Biochemist: The target is the Altered inheritance of mitochondria protein-like protein from Hypocreales.

Target sequence: MRRFYSSDAESSMSPTESEIASSLSSHDALRPISSVLVKDVSGGCGSMYAIDVASAQFKGKGLLAQQRLVTKALGDRVKEWHGVQIRTSVPEDA

Starting minibinder: QHNHNYTEKMKNFPPETPEQFKADEILIELHFRFLFAESKKETKKLYKKAKKIAKKYDVYKPFIMIEEDYERLQQ

The two are predicted to dock like this:
Amino acid sequence: MRRFYSSDAESSMSPTESEIASSLSSHDALRPISSVLVKDVSGGCGSMYAIDVASAQFKGKGLLAQQRLVTKALGDRVKEWHGVQIRTSVPEDA
Amino acid sequence: QHNHNYTEKMKNFPPETPEQFKADEILIELHFRFLFAESKKETKKLYKKAKKIAKKYDVYKPFIMIEEDYERLQQ
């Protein structure tokens, strides 16, 4: 267990990764988001990302539709990348 | 299976020949199209095309992202 549940420390995301995560978290097509993680998997080059999003907006949608919501929210950024893997999930409802 | 060497097996991903450079660019474009495909049928077509190109030119890194996403969609 870590220090306090300080999400900032647990993010460990770079400024770019954090900017992408924040953009997704506030996007109307995805909010409310239960979790988002963005990871540069290109060795720091900023050209390949793995993105994991859990959003209530995914409920009742197939995986392809969930993924499309994320790629639409990413928009033009995806054109600048050499690749991205997107994982989506429906949060457990409380 | 241990995963110690699969990253090394793929470490030579900078393409070395003009054909491999072109194949790498095509696979990146196919991945972009895959990310915006609107049907499972379209994703299957893109996956099969990417697989053939990766195998023909021995360029796998961009294809692996497509393969993993495609397998997830198969549930």

Structural biologist: All the structures and binding effects we discuss are computed predictions, not measurements.

Biochemist: The binder's L35, in helix 2, rests against target T71 and V84, and its backbone hydrogen-bonds to T71. If the design acquires L35->E, which way would binding move?

Structural biologist: Downward, most likely. No reliable bound arrangement emerges. Glutamate probably pays a price for burying its charge in a largely nonpolar patch.

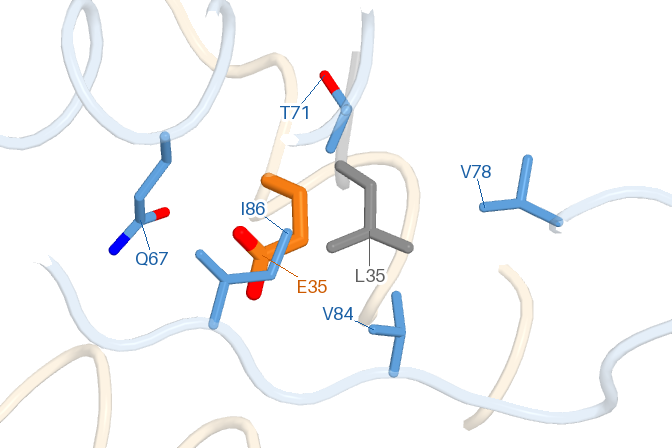
L35->E near target T71 and V84, with the old side chain gray, the new one orange and target residues blue. These views use one predicted model apiece and draw its polar contacts as dashes; a bond that most other predictions lack is treated as absent in the text.

Biochemist: In binder helix 4, M65 lies against target M48, G83 and Q85, while D69 grazes Q67 and V84 through I86. Does M65->Y + D69->S weaken or strengthen the association?

Structural biologist: Weakens it, the prediction says, leaving the binder's placement uncertain. Tyrosine may fit poorly where flexible methionine lies, but either replacement could be responsible.

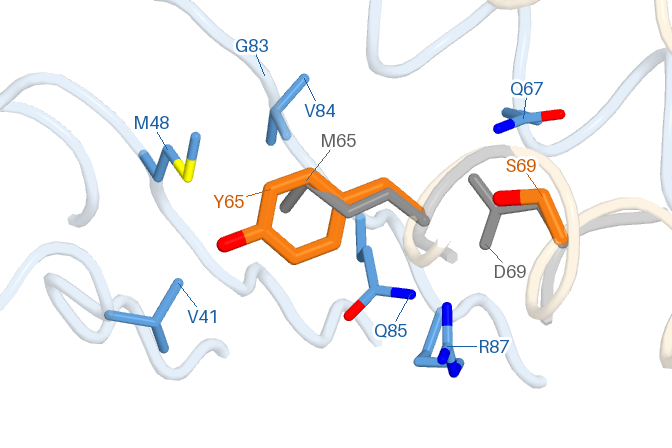
M65->Y + D69->S, overlaid on the earlier pose, near target M48, Q67 and Q85.

Biochemist: The binder's K61 shares target M48 with M65. Explain what K61->V + M65->S does to binding.

Structural biologist: It impairs predicted binding, and no convincing complex forms. Both side chains get shorter, which may uncover M48, though I can't separate their effects.

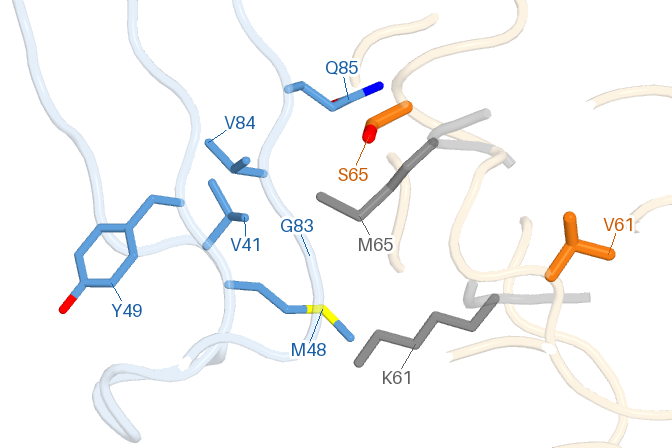
K61->V + M65->S, overlaid on the earlier pose, near target M48, G83 and Q85.

Biochemist: P62, in binder helix 4, has no consistent target contact. Any binding benefit from P62->V?

Structural biologist: Yes, a predicted benefit, and this becomes the running best. Valine only brushes target H82, which hardly explains the gain. Proline lacks a backbone amide hydrogen, so replacing it may steady the helix.

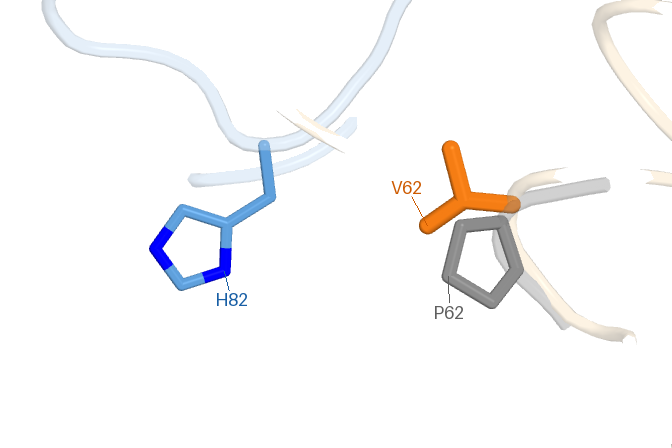
P62->V beside target H82.

Biochemist: I need a binder at least as good as the running best. Its R72, in helix 4, hydrogen-bonds to the target's I86 backbone and lies against R87, another positive charge. Does R72->F clear that bar?

Structural biologist: No, it is predicted to fall far short, with no dependable placement. Removing the charge repulsion isn't enough here; perhaps this design relies on that backbone bond.

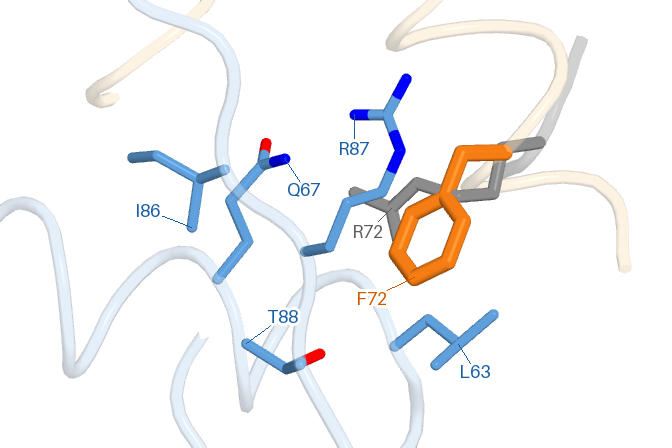
R72->F near target L63, I86 and R87.

Biochemist: A37, in a binder loop, makes a backbone hydrogen bond to target R68. Where would binding go with A37->L?

Structural biologist: Sharply downward, most likely. The binder finds no clear position. Leucine could make the same backbone bond, so I suspect its bulk disturbs the loop's fit.

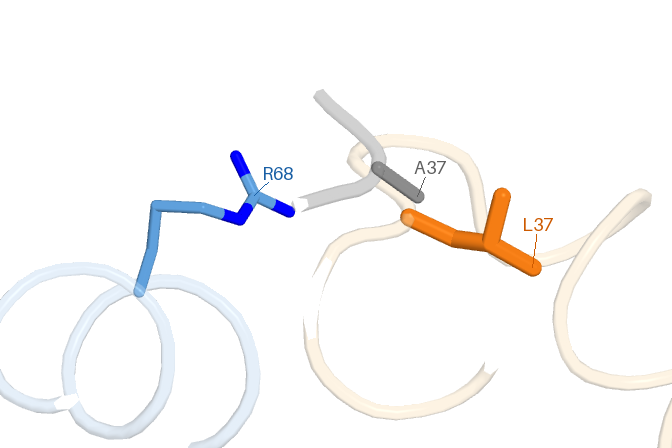
A37->L beside target R68.

Biochemist: Back to the binder's L35, against target T71 and V84. Does L35->M weaken or strengthen the association?

Structural biologist: Neither, as modelled, so leucine stays. Methionine touches V84 and I86, with backbone bonds to R68 and T71. Binder E38 gains a salt bridge to target K72, while binder D69 trades its bridge to R87 for contacts with Q85 and the I86 backbone. A flexible, nonpolar substitute seems acceptable.

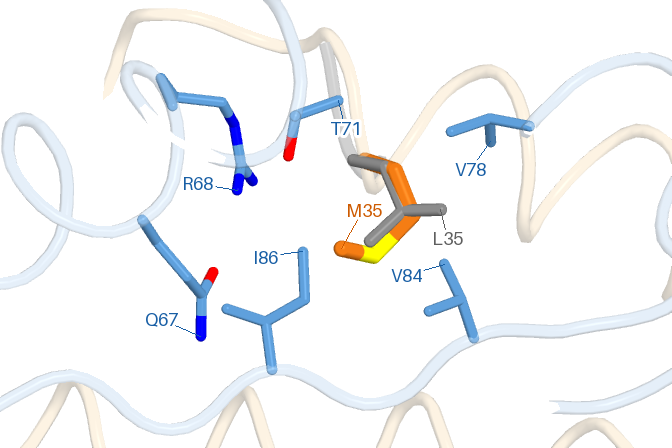
L35->M among target T71, V84 and I86.

Biochemist: In the running best, D69 has that salt bridge to target R87. Explain what D69->W does.

Structural biologist: It greatly impairs predicted binding. Tryptophan leans on target Q67 and hydrogen-bonds to it, but the bridge is gone. A large ring probably suits this spot less than a compact polar group.

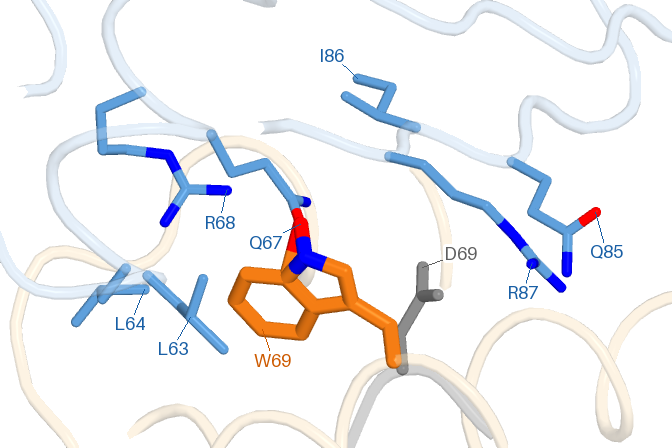
D69->W near target Q67 and R87.

Biochemist: I28, in binder helix 2, touches target H82, and D69 still pairs with R87. Any benefit from I28->E + D69->Y?

Structural biologist: None. It's a major predicted liability, without a trustworthy docking arrangement. Charge at 28 could spoil nonpolar contact and tyrosine cannot form the salt bridge, but their shares are unknown.

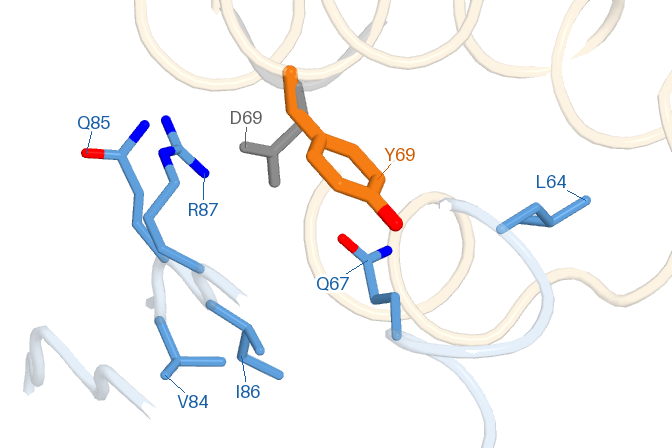
D69->Y, overlaid on the earlier pose, near target Q67, I86 and R87.

Biochemist: The binder's I28 covers target H82, and M65 covers M48, G83 and Q85. Is I28->S + M65->Q at least as good as the running best?

Structural biologist: No, its computed binding falls far short, and its position is unresolved. Making two hydrophobic contacts polar at once plausibly removes much of the incentive to bury them.

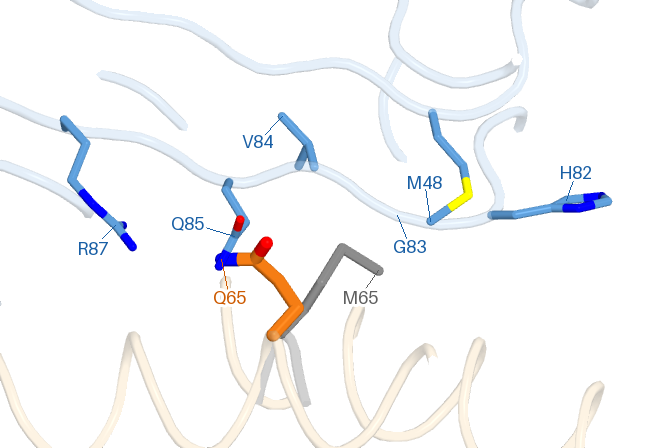
M65->Q, overlaid on the earlier pose, near target M48, G83 and Q85.

Biochemist: In binder helix 2, H31 lies over target G83 and V84 and hydrogen-bonds to the V84 backbone; F36 meets T71 and V78. Which way would H31->M + F36->M move binding?

Structural biologist: Probably nowhere; it stays about flat in the prediction, and neither is kept. M31 retains the packing without the hydrogen bond, and M36 meets T71 and K72. Binder L35 shifts from V84 to Q67 and I86, and binder F34 gains a backbone bond to Q67. These adjustments may offset the losses.

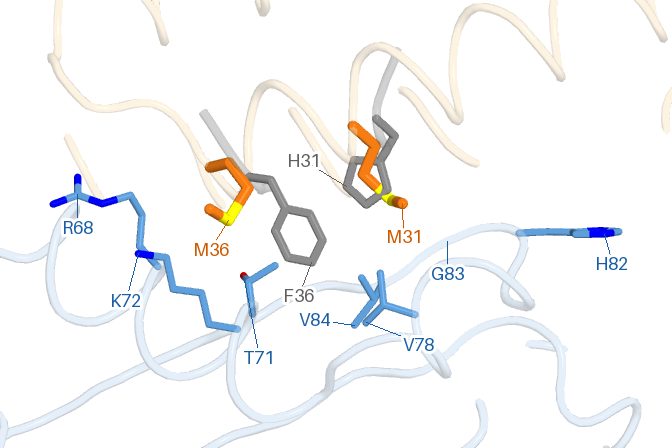
H31->M + F36->M near target T71, K72, G83 and V84.

Biochemist: F32, in binder helix 2, sits against target V78 and K79, while D69 pairs with R87. Does F32->Y + D69->N weaken or strengthen the association?

Structural biologist: Strengthens it greatly, by prediction, and both join the running best. Y32 keeps the same partners. N69 gives up the salt bridge but hydrogen-bonds to the backbone of target V84 and I86, and through its own backbone to Q67. Binder L73 also reaches Q67. Asparagine's amide both donates and accepts hydrogen bonds, which should suit an exposed strand edge, although tyrosine may contribute too.

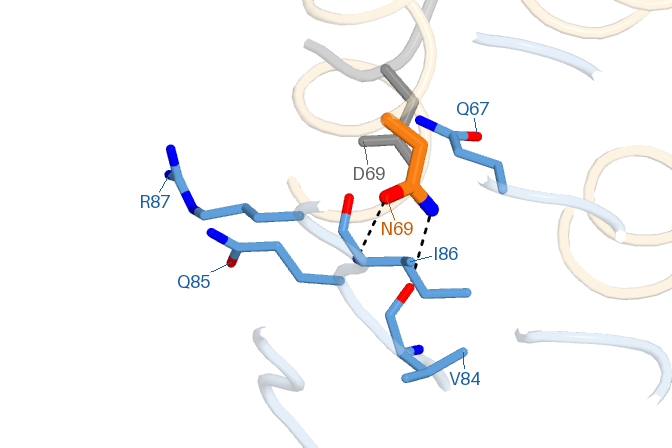
D69->N near target Q67, V84 and I86.

Biochemist: With the binder's N69 now bonded to that target strand, explain what N69->W does.

Structural biologist: It severely impairs modelled binding. Tryptophan touches target L63 and Q67 and hydrogen-bonds to Q67, but both strand bonds vanish. Binder F36 also loses V78, and L73 loses Q67. Again, bulk seems a poor substitute for well-placed polar atoms.

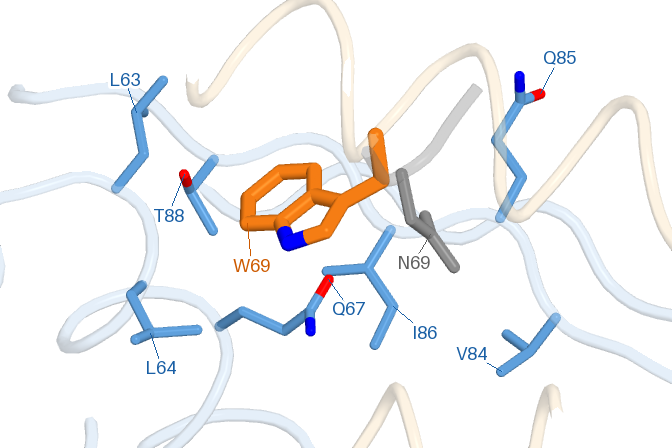
N69->W among target L63, Q67, V84 and I86.

Biochemist: The binder's L35 still nestles against target T71 and V84. Any benefit from L35->Y?

Structural biologist: None. It's a large predicted liability. Tyrosine adds contact with I86 and bonds to R68 and the V84 backbone. However, binder H31 loses its hold on V84 and meets H82, and N69 loses its Q67 bond. Since methionine is tolerated, the rigid ring probably crowds its neighbours.

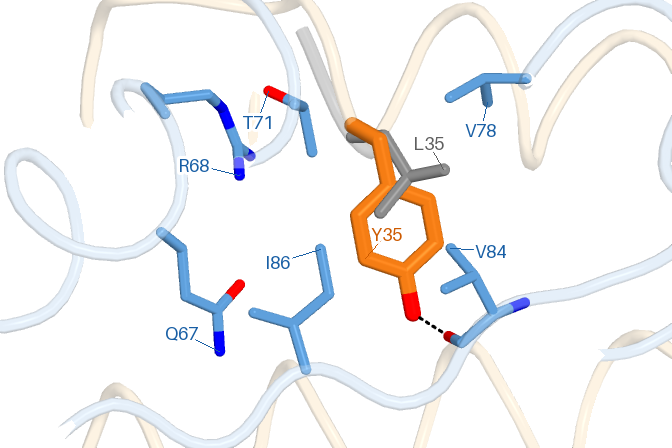
L35->Y among target T71, V84 and I86.

Biochemist: The binder's H31 holds target G83 and V84, and R72 remains against R87. Does H31->Y + R72->F at least match the running best?

Structural biologist: No, it is computed to fall far below. Y31 touches H82, G83 and V84 without the backbone bond. F72 meets L63, R87 and T88, and binder N69 loses its Q67 bond. This round alone cannot assign the blame.

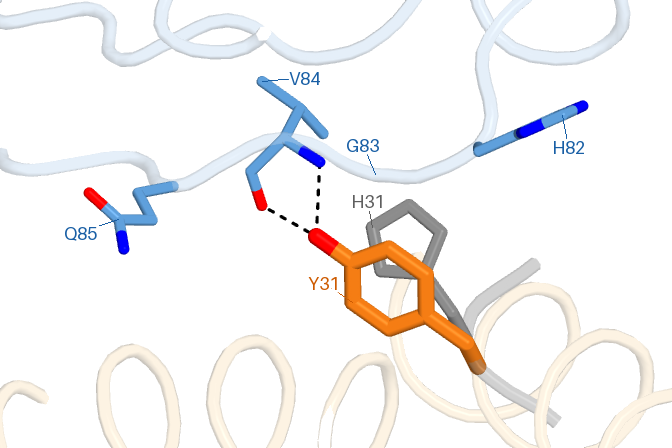
H31->Y near target H82, G83 and V84.

Biochemist: Suppose the running best acquires only R72->F, giving up the arginine beside target R87. Which direction would binding move?

Structural biologist: Upward, most likely, and this becomes the running best. F72 lies against target L63, Q67, R87 and T88, plausibly exchanging repulsion for packing, although N69 again loses its Q67 bond.

The same replacement fares badly before F32->Y + D69->N, so context matters: perhaps N69 now secures the I86 backbone in arginine's place. The comparison also implicates H31->Y in the previous round. I suspect its size, because the M31 variant loses the same hydrogen bond without apparent harm.

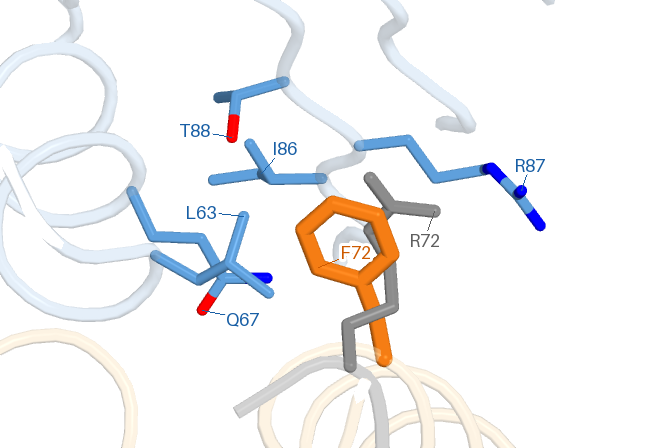
R72->F among target L63, Q67, R87 and T88.

Biochemist: The binder's I28 still rests on target H82. Does I28->W weaken or strengthen the association?

Structural biologist: Weakens it greatly in the prediction. Tryptophan still touches H82, while binder F36 loses contact with target K72. Those contacts don't explain so large a drop.

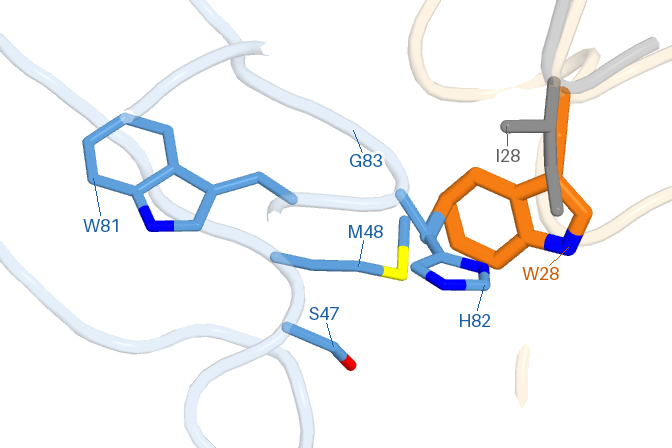
I28->W near target M48, W81 and H82.

Biochemist: Which design comes out best overall?

Structural biologist: The one carrying F32->Y + P62->V + D69->N + R72->F. Its predicted binding is far better than the start's, and its interface is modelled with confidence.

Final sequence: QHNHNYTEKMKNFPPETPEQFKADEILIELHYRFLFAESKKETKKLYKKAKKIAKKYDVYKVFIMIEENYEFLQQ

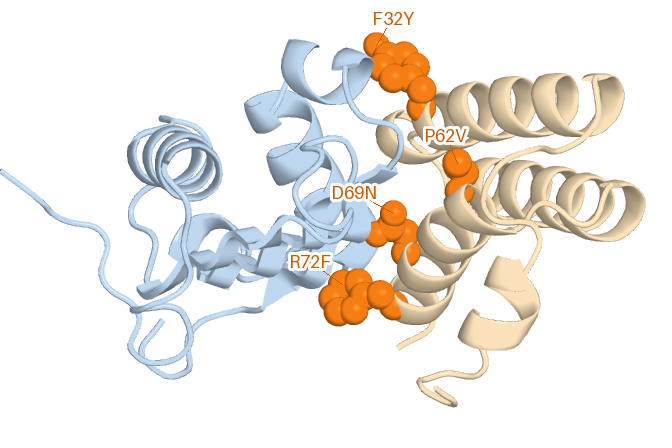
The whole final complex, with the target pale blue, the binder pale orange and side chains that differ from the start as orange spheres.

Biochemist: So what does this target want from a binder?

Structural biologist: The predictions favor nonpolar packing around hydrogen bonds to the target's strand backbone. In binder helix 2, that means isoleucine at 28 against H82, histidine at 31 against G83 and V84, and leucine or methionine at 35 against V84. Aromatic residues at 32 and 36 cover the target's helical surface around V78, though methionines at 31 and 36 together are tolerated. The following loop favors a small A37 beside target R68, and its E38 pairs with K72.

In binder helix 4, they favor valine over proline at 62, with K61 and M65 retained over target M48. A compact amide at 69 bonds to the V84 and I86 backbone, and L73 covers L63 and L64. Phenylalanine at 72, beside R87, helps only in the design that already has Y32 and N69.

They disfavor large rings at 28, 31, 35 and 69, negative charge at 35, leucine at 37, and every tested pair that removes M65. At this interface, a bigger side chain can add contacts and still lower predicted binding.